Mutations in an antibody Fv against an Imm33-like protein

Our target is an Imm33-like domain-containing protein from Burkholderia.

Its sequence: MVAIAFETLGKYPLHGERVVLSKGEKISWYFFCGGTAEQSRQFKPVHVAHLADVLPEVVRFLKMPPGSGFMIDSAGHEEIWVERDGGIEVMKIER

The starting Fv, each chain numbered sequentially: VH: QVQLVQSGAEVKKPGSSVKVSCKASGGTSTSRAVHWVRQAPGQGLEWIGRIGTESGKANYNQKFKGRATITADKSTSTAYMELSSLRSEDTAVYYCARGGRLFPLILQYWGQGTLVTVSS VL: QIQLTQSPSSLSASVGDRVTITCSASSSSLYLYWYQQKPGKAPKAWIYYVSNLDSGVPSRFSGSGSGTDYTLTISSLQPEDFATYYCQQLPTNQYTFGGGTKVEIK

Predicted starting complex, target first:
Amino acid sequence: MVAIAFETLGKYPLHGERVVLSKGEKISWYFFCGGTAEQSRQFKPVHVAHLADVLPEVVRFLKMPPGSGFMIDSAGHEEIWVERDGGIEVMKIER
Amino acid sequence: QVQLVQSGAEVKKPGSSVKVSCKASGGTSTSRAVHWVRQAPGQGLEWIGRIGTESGKANYNQKFKGRATITADKSTSTAYMELSSLRSEDTAVYYCARGGRLFPLILQYWGQGTLVTVSS
Amino acid sequence: QIQLTQSPSSLSASVGDRVTITCSASSSSLYLYWYQQKPGKAPKAWIYYVSNLDSGVPSRFSGSGSGTDYTLTISSLQPEDFATYYCQQLPTNQYTFGGGTKVEIK
């Protein structure tokens, strides 16, 4: 199960964030687009098996560890970050 | 929603130390880092450093050259910033700040600030 | 180490004017943010990822970027927009802020 903010799809940038689970939580991956105010977003659960039908462009990131995330802009540029020791390391992926 | 509450204003003499606290309350979904930022009167924002609350490891702006010590007590949800060998130019408002559960990169939650005045 | 240069350092404009402030970064990144700070208050997150407005930010605000040059624009300045605006760009271990741009209403 992943979480998708469907009302945001089609906006840029496209974000994916894999949160570290707290006790009792079952959804780690969150996908959303555009503006970022957490409180204004309505996430809905989606089976991972259906993710390729809804957001094929994010499937290749699913193996990234908890505490990481990525963003894809309207030009297709990608940036990723990984959390280390409470800090964030931003990396660029070259194809 | 996360609230960050800082200790009260302090007046210090040159050469002494100050320790400012920052207690998190409300909300359970915040980033695992606490940042410290200061602002001298009429000046811009200056990042002091951060601490990873799970690892206990701190990273510092090199400018503070061992004068700053950032610690955290996970059991009380409180972070501390201690600045030693105080000088008049250390007079500033000191803020703690945290990112959210999503977008931990942006400092979304800020404490109210603690004025530290260094004077004789 | 990221270096951010904001210009102008201050400006004065009339209500209704179009205001543009700039932030020049030493490298390009999508992790470019803007904060608004009013006197005596903590900063507020304002614009995320170059161009995305935080919740509650008026639509007269916009952000853009090309290469290493980024702008915050207010299309029709209002009295409540009096504030200092800071840019920030994130590498992993540095939370460097620009020097700030103070916006004053005539």

Nothing here comes from a binding experiment; every structure and every effect is a prediction.

We begin with two heavy-chain mutations, H:p.Arg101Lys and H:p.Pro104Thr (H: and L: mark the binder's chains; target residues have no prefix). This candidate is predicted to bind better and becomes the incumbent, the design we build on and compare against. Lysine keeps arginine's contact with Val19 and salt bridge to Glu25, adding hydrogen bonds to Ser22 and the Val20 backbone. Threonine trades proline's contact with Trp81 for a backbone hydrogen bond to Glu17. Either mutation could account for the gain.

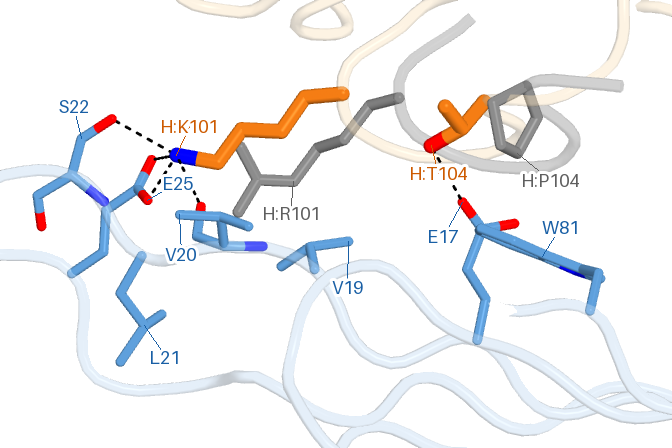
H:p.Arg101Lys and H:p.Pro104Thr with Glu17, Val20, Ser22, Glu25 and Trp81; old side chains are gray, new ones orange and target residues blue. Here and below, any dashes link polar atoms that lie close in one sampled model; the text goes by what most predictions agree on, which may be fewer bonds.

Next come H:p.Lys101His and L:p.Ser29Arg, and the calculation disfavors them. Histidine, shorter and usually neutral, loses all of lysine's partners, making only a backbone hydrogen bond to Glu38. Arginine gives up serine's hydrogen bond to Glu79 and merely grazes that residue, and the binder shifts. Notice that an opposite charge nearby does not guarantee a salt bridge.

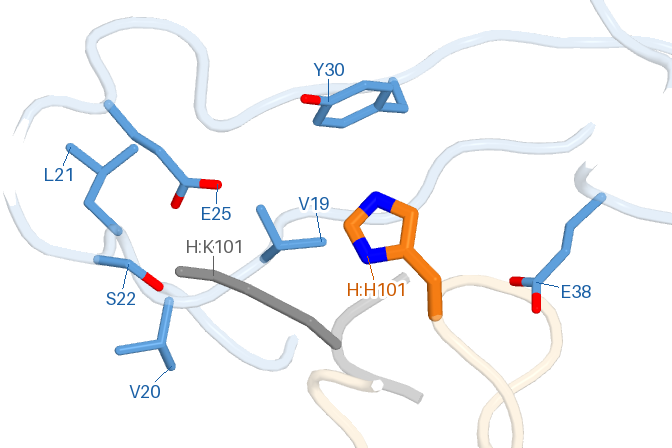
H:p.Lys101His with the target's Val20, Ser22, Glu25 and Glu38.

With L:p.Tyr48His and L:p.Tyr49Lys, the candidate comes out behind in the prediction. L:Tyr49 lies against His15, Phe32 and Met71 and hydrogen-bonds to Glu17; lysine instead makes a salt bridge to Glu17 and touches Trp81. Histidine exchanges a faint contact with Arg41 for one with Thr36. The binder moves, and L:Ser29 loses its bond to Glu79. The salt bridge may be poor compensation for an aromatic ring.

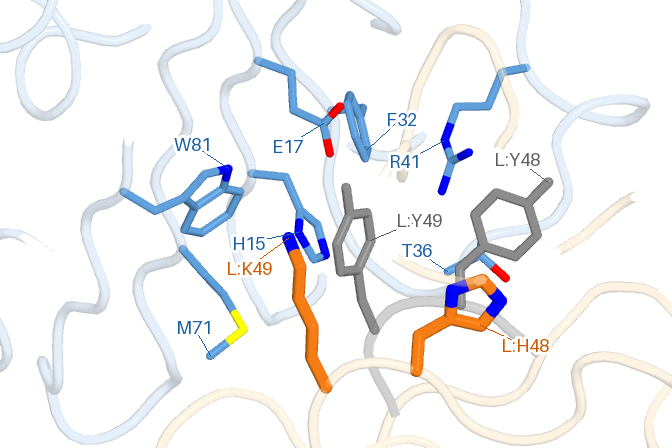
L:p.Tyr48His and L:p.Tyr49Lys amid His15, Glu17, Thr36, Met71 and Trp81.

Now take L:p.Leu30Val with L:p.Tyr31Ala, a candidate predicted to bind worse. Valine preserves the backbone hydrogen bond to Glu79 but loses leucine's reach to Met71 and Asp73. Alanine only skims Glu79, where tyrosine also covers Met71, Trp81 and Val90. The pose changes, plausibly because the smaller side chains leave this largely hydrophobic patch underfilled.

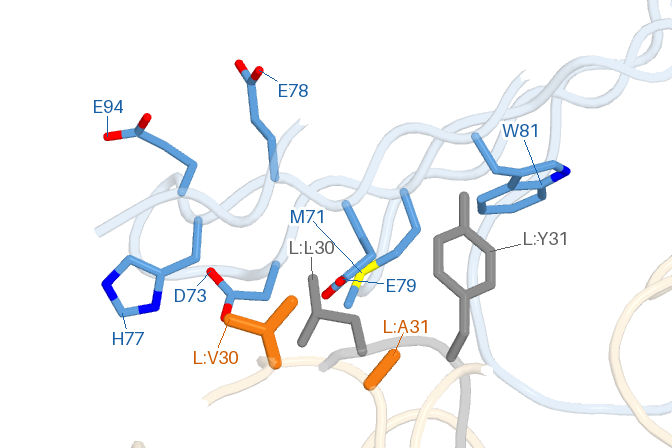
L:p.Leu30Val and L:p.Tyr31Ala with Met71, Asp73, Glu79 and Trp81.

In the third heavy-chain loop, H:p.Leu102Arg and H:p.Leu105Trp are together predicted to be very harmful. In the incumbent, H:Leu102 nestles among Glu17, Tyr30 and Phe43, while H:Leu105 meets Trp81 and Ile88. The candidate cannot be placed reliably, so we have no new contacts to read. Added charge and bulk may fit poorly where these leucines sit.

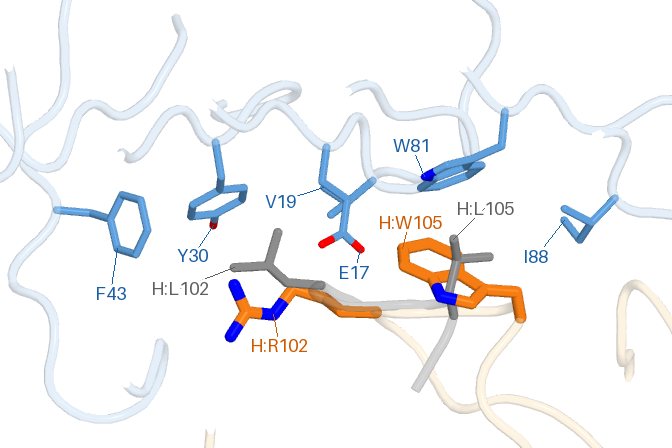
H:p.Leu102Arg and H:p.Leu105Trp with Tyr30, Phe43, Trp81 and Ile88.

Swapping two neighbors, L:p.Leu30Tyr and L:p.Tyr31Leu, leaves the prediction about level, and the incumbent stays. The new tyrosine retains contact with Met71 and Asp73 and the backbone bond to Glu79, adding a hydrogen bond to Asp73. The new leucine still covers Trp81 and Val90. This patch apparently accepts more than one arrangement of sizable side chains.

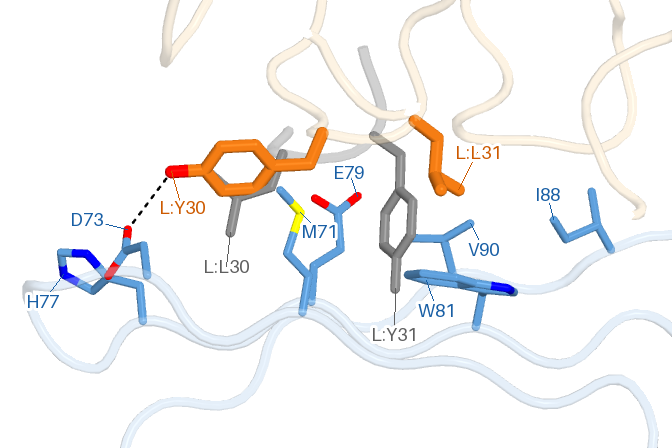
L:p.Leu30Tyr and L:p.Tyr31Leu beside Met71, Asp73, Trp81 and Val90.

The candidate carrying L:p.Tyr31Asn and L:p.Pro91Ser is favored by the calculation, and we carry both forward. Asparagine lets go of Met71 and Val90 but stays against Trp81 and hydrogen-bonds to Glu79. Serine, like proline, hardly reaches Val90, yet nearby L:Thr92 and L:Asn93 gain hydrogen bonds to the backbones of Val90 and Ile88. The benefit could come from the amide, an adjusted loop, or both.

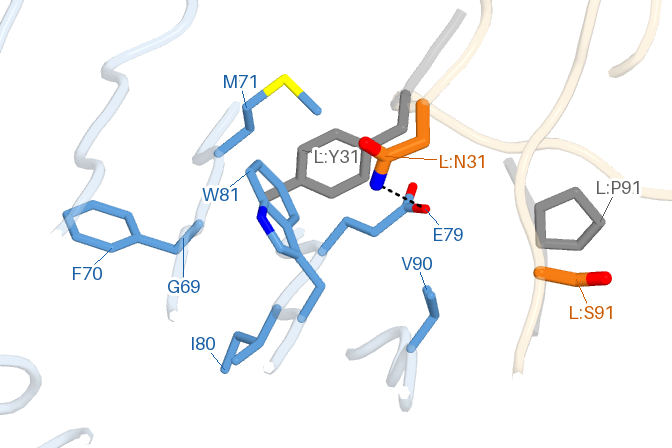
L:p.Tyr31Asn and L:p.Pro91Ser with Met71, Glu79, Trp81 and Val90.

H:p.Thr28Gly and H:p.Arg32Lys are predicted to be harmless, with no gain to carry forward. Neither threonine nor glycine holds a steady contact. Arginine only brushes Val20 and Asp85 in this incumbent, and lysine brushes Asp85, so little seems to be at stake.

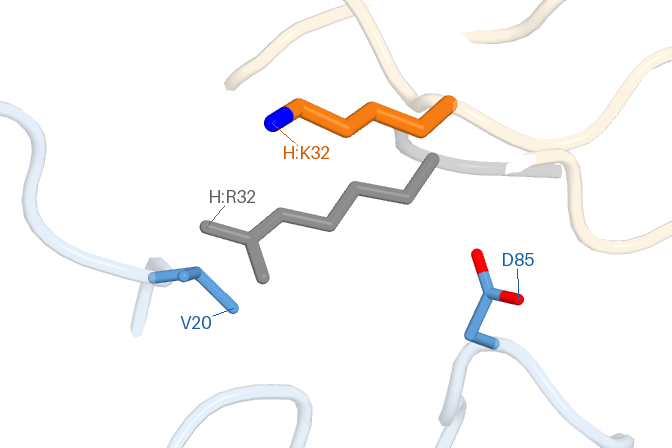
H:p.Arg32Lys near the target's Val20 and Asp85.

Combining H:p.Thr104Pro with L:p.Asp54Ala gives a candidate that comes out ahead in the prediction and takes over as incumbent. The restored proline rests against Glu83, by now threonine's hydrogen-bond partner. H:Arg32 gains a salt bridge to Glu83, while H:Phe103 loses its backbone bond to Glu17. Aspartate has no steady contact and alanine just grazes Glu38, but removing a negative charge near that acid may help. Both directions at H:104 appear in favored pairs, so we cannot rank proline against threonine.

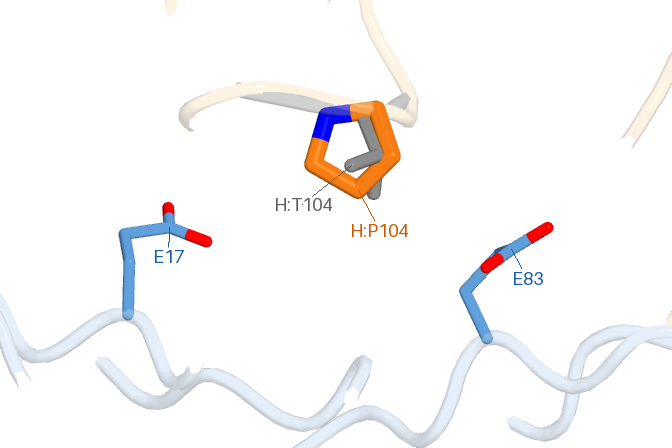
H:p.Thr104Pro with the target's Glu17 and Glu83.

We turn to H:p.Ser55Glu and the framework mutation L:p.Tyr48Phe. This candidate is superior by the score and becomes the incumbent. Both positions trade hydrogen bonds for simple packing, glutamate against Asp85 and phenylalanine against Arg41, which hardly explains the gain. It may arise elsewhere: although the second heavy-chain loop loses further bonds, H:Arg50 now hydrogen-bonds to the Gly86 backbone, the L:Leu53 backbone to Arg41, and L:Ser55 to Glu38.

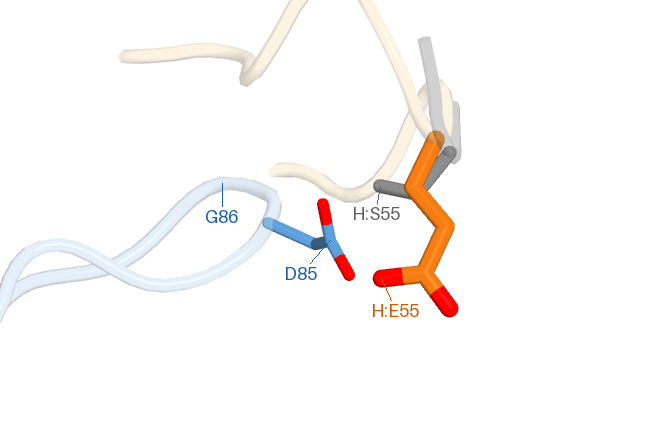
H:p.Ser55Glu beside the target's Asp85 and Gly86.

With H:p.Arg50Thr and L:p.Asn31Asp, the Fv is predicted to bind far worse, and no trustworthy pose emerges. Threonine cannot reproduce arginine's salt bridge to Glu83. Aspartate puts a negative charge where asparagine donates a hydrogen bond to Glu79. Both mutations probably suit these acidic partners poorly, though we cannot divide the blame.

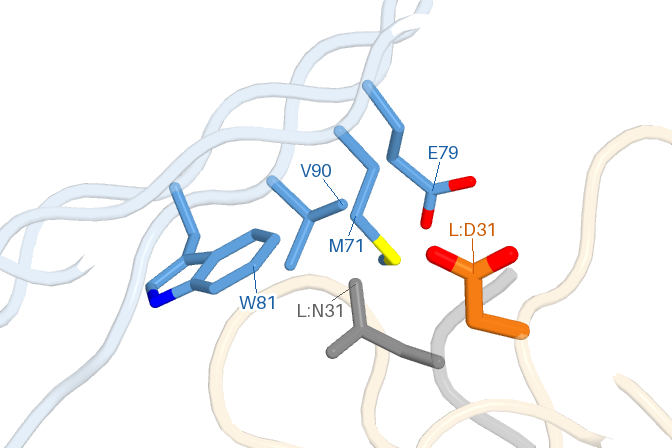
L:p.Asn31Asp, laid onto the incumbent's pose, with Met71, Glu79, Trp81 and Val90.

The pair H:p.Gly52Val and L:p.Tyr49Phe is inferior by the score. Valine meets Glu83 and Gly86, where glycine scarcely reaches the target, and H:Glu55 ends up near the like-charged Glu83. Phenylalanine keeps tyrosine's contacts with His15, Met71 and Trp81 but lacks the hydroxyl that bonds to Glu17. The lost bond and the repulsion are both plausible costs.

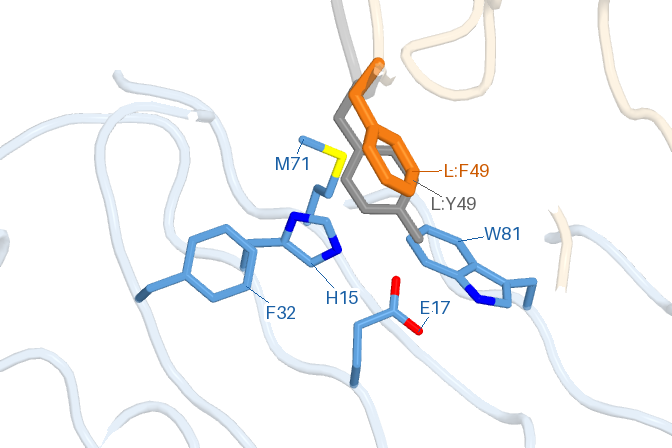
L:p.Tyr49Phe among His15, Glu17, Phe32, Met71 and Trp81.

Consider H:p.Gly52Thr with H:p.Leu102Ser, which the calculation strongly disfavors. Threonine picks up Glu83 and Gly86, as valine does. Serine loses leucine's contacts with Tyr30 and Phe43, and neighboring H:Lys101 loses its hydrogen bonds to Val20 and Ser22. I read this as a lost hydrophobic anchor, although the serine is never tested alone.

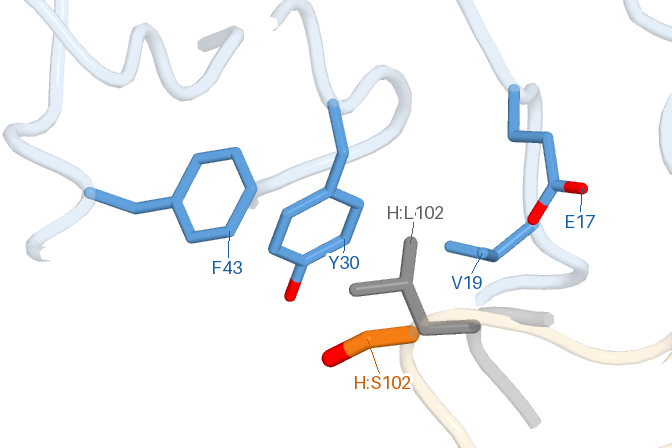
H:p.Leu102Ser with Glu17, Val19, Tyr30 and Phe43.

For H:p.Asn59Phe and L:p.Ser91Gly, predicted binding is about unchanged, so the incumbent stands. Phenylalanine lies across Gly86 and Gly87, which asparagine only skims, while glycine stays as peripheral as serine. Elsewhere L:Ser27 loses its bond to Lys92 and L:Leu53 its contact with Ala37, so gains and losses may cancel.

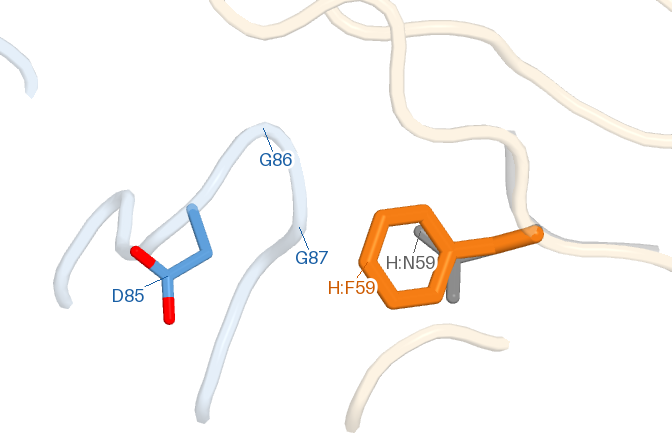
H:p.Asn59Phe beside Asp85, Gly86 and Gly87.

Introducing H:p.Leu102Phe and L:p.Leu90Tyr puts the candidate far behind in the prediction. Phenylalanine keeps leucine's partners and adds Phe32. Tyrosine keeps Val90 and reaches Ile88, hydrogen-bonding to its backbone. But the binder shifts, and H:Lys101 again loses its bonds to Val20 and Ser22. The larger rings may win local contacts at the expense of the overall fit.

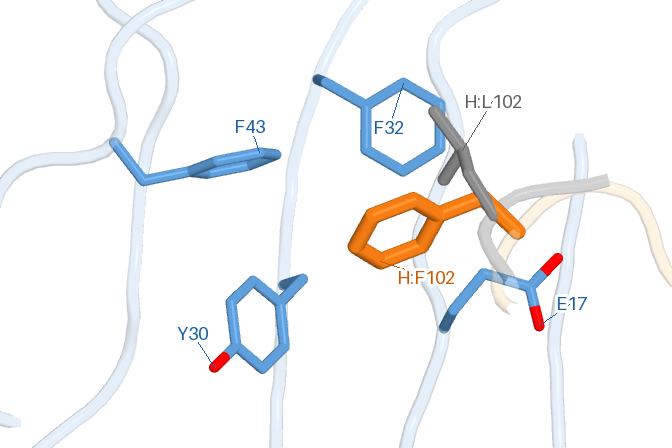
H:p.Leu102Phe with Glu17, Tyr30, Phe32 and Phe43, the incumbent laid onto the new pose.

The incumbent is therefore our best design overall, predicted to bind far better than the start. It carries H:p.Ser55Glu, H:p.Arg101Lys, L:p.Tyr31Asn, L:p.Tyr48Phe, L:p.Asp54Ala and L:p.Pro91Ser, with H:Pro104 back in place.

Its sequence: VH: QVQLVQSGAEVKKPGSSVKVSCKASGGTSTSRAVHWVRQAPGQGLEWIGRIGTEEGKANYNQKFKGRATITADKSTSTAYMELSSLRSEDTAVYYCARGGKLFPLILQYWGQGTLVTVSS VL: QIQLTQSPSSLSASVGDRVTITCSASSSSLNLYWYQQKPGKAPKAWIFYVSNLASGVPSRFSGSGSGTDYTLTISSLQPEDFATYYCQQLSTNQYTFGGGTKVEIK

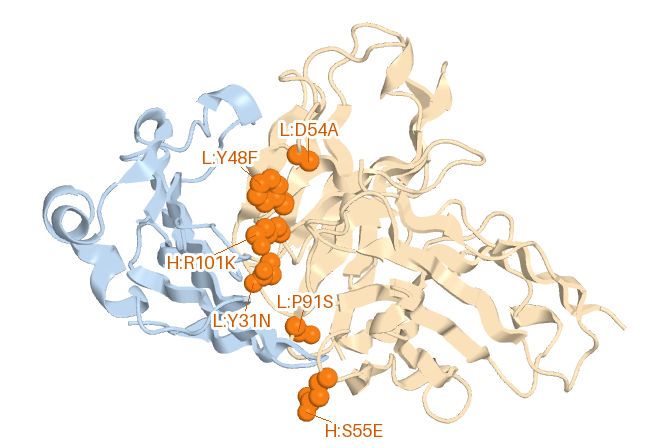
The final complex, target pale blue and binder pale orange, with side chains that differ from the start as orange spheres.

So what does this target want? Every mutation comes in a pair, so individual preferences are inferences. In the heavy chain, the predictions favor lysine at H:101, reaching Val20, Ser22 and Glu25, and a medium-sized hydrophobic side chain, leucine, at H:102 against Tyr30 and Phe43. H:Phe103 covers Phe32, H:Leu105 meets Trp81 and Ile88, and H:Arg50 offers Glu83 a positive charge.

In the light chain, they favor tyrosine at L:49, with a ring for His15, Met71 and Trp81 and a hydroxyl for Glu17. Glu79 takes hydrogen bonds from L:Ser29, L:Asn31 and the backbone of L:30, where leucine or tyrosine can reach Met71. Around this core, L:Ser51 through L:Gly56 hydrogen-bond along Gly35 to Arg41, and L:Thr92 and L:Asn93 hold the backbone of Val90 and Ile88.

The predictions argue against making the binder more negative opposite Glu79 and Glu83, replacing L:Tyr49, trimming L:30 and L:31 together, or making H:102 small, charged or bulky. Above all, they disfavor new contacts that come at the cost of the bonds around H:Lys101.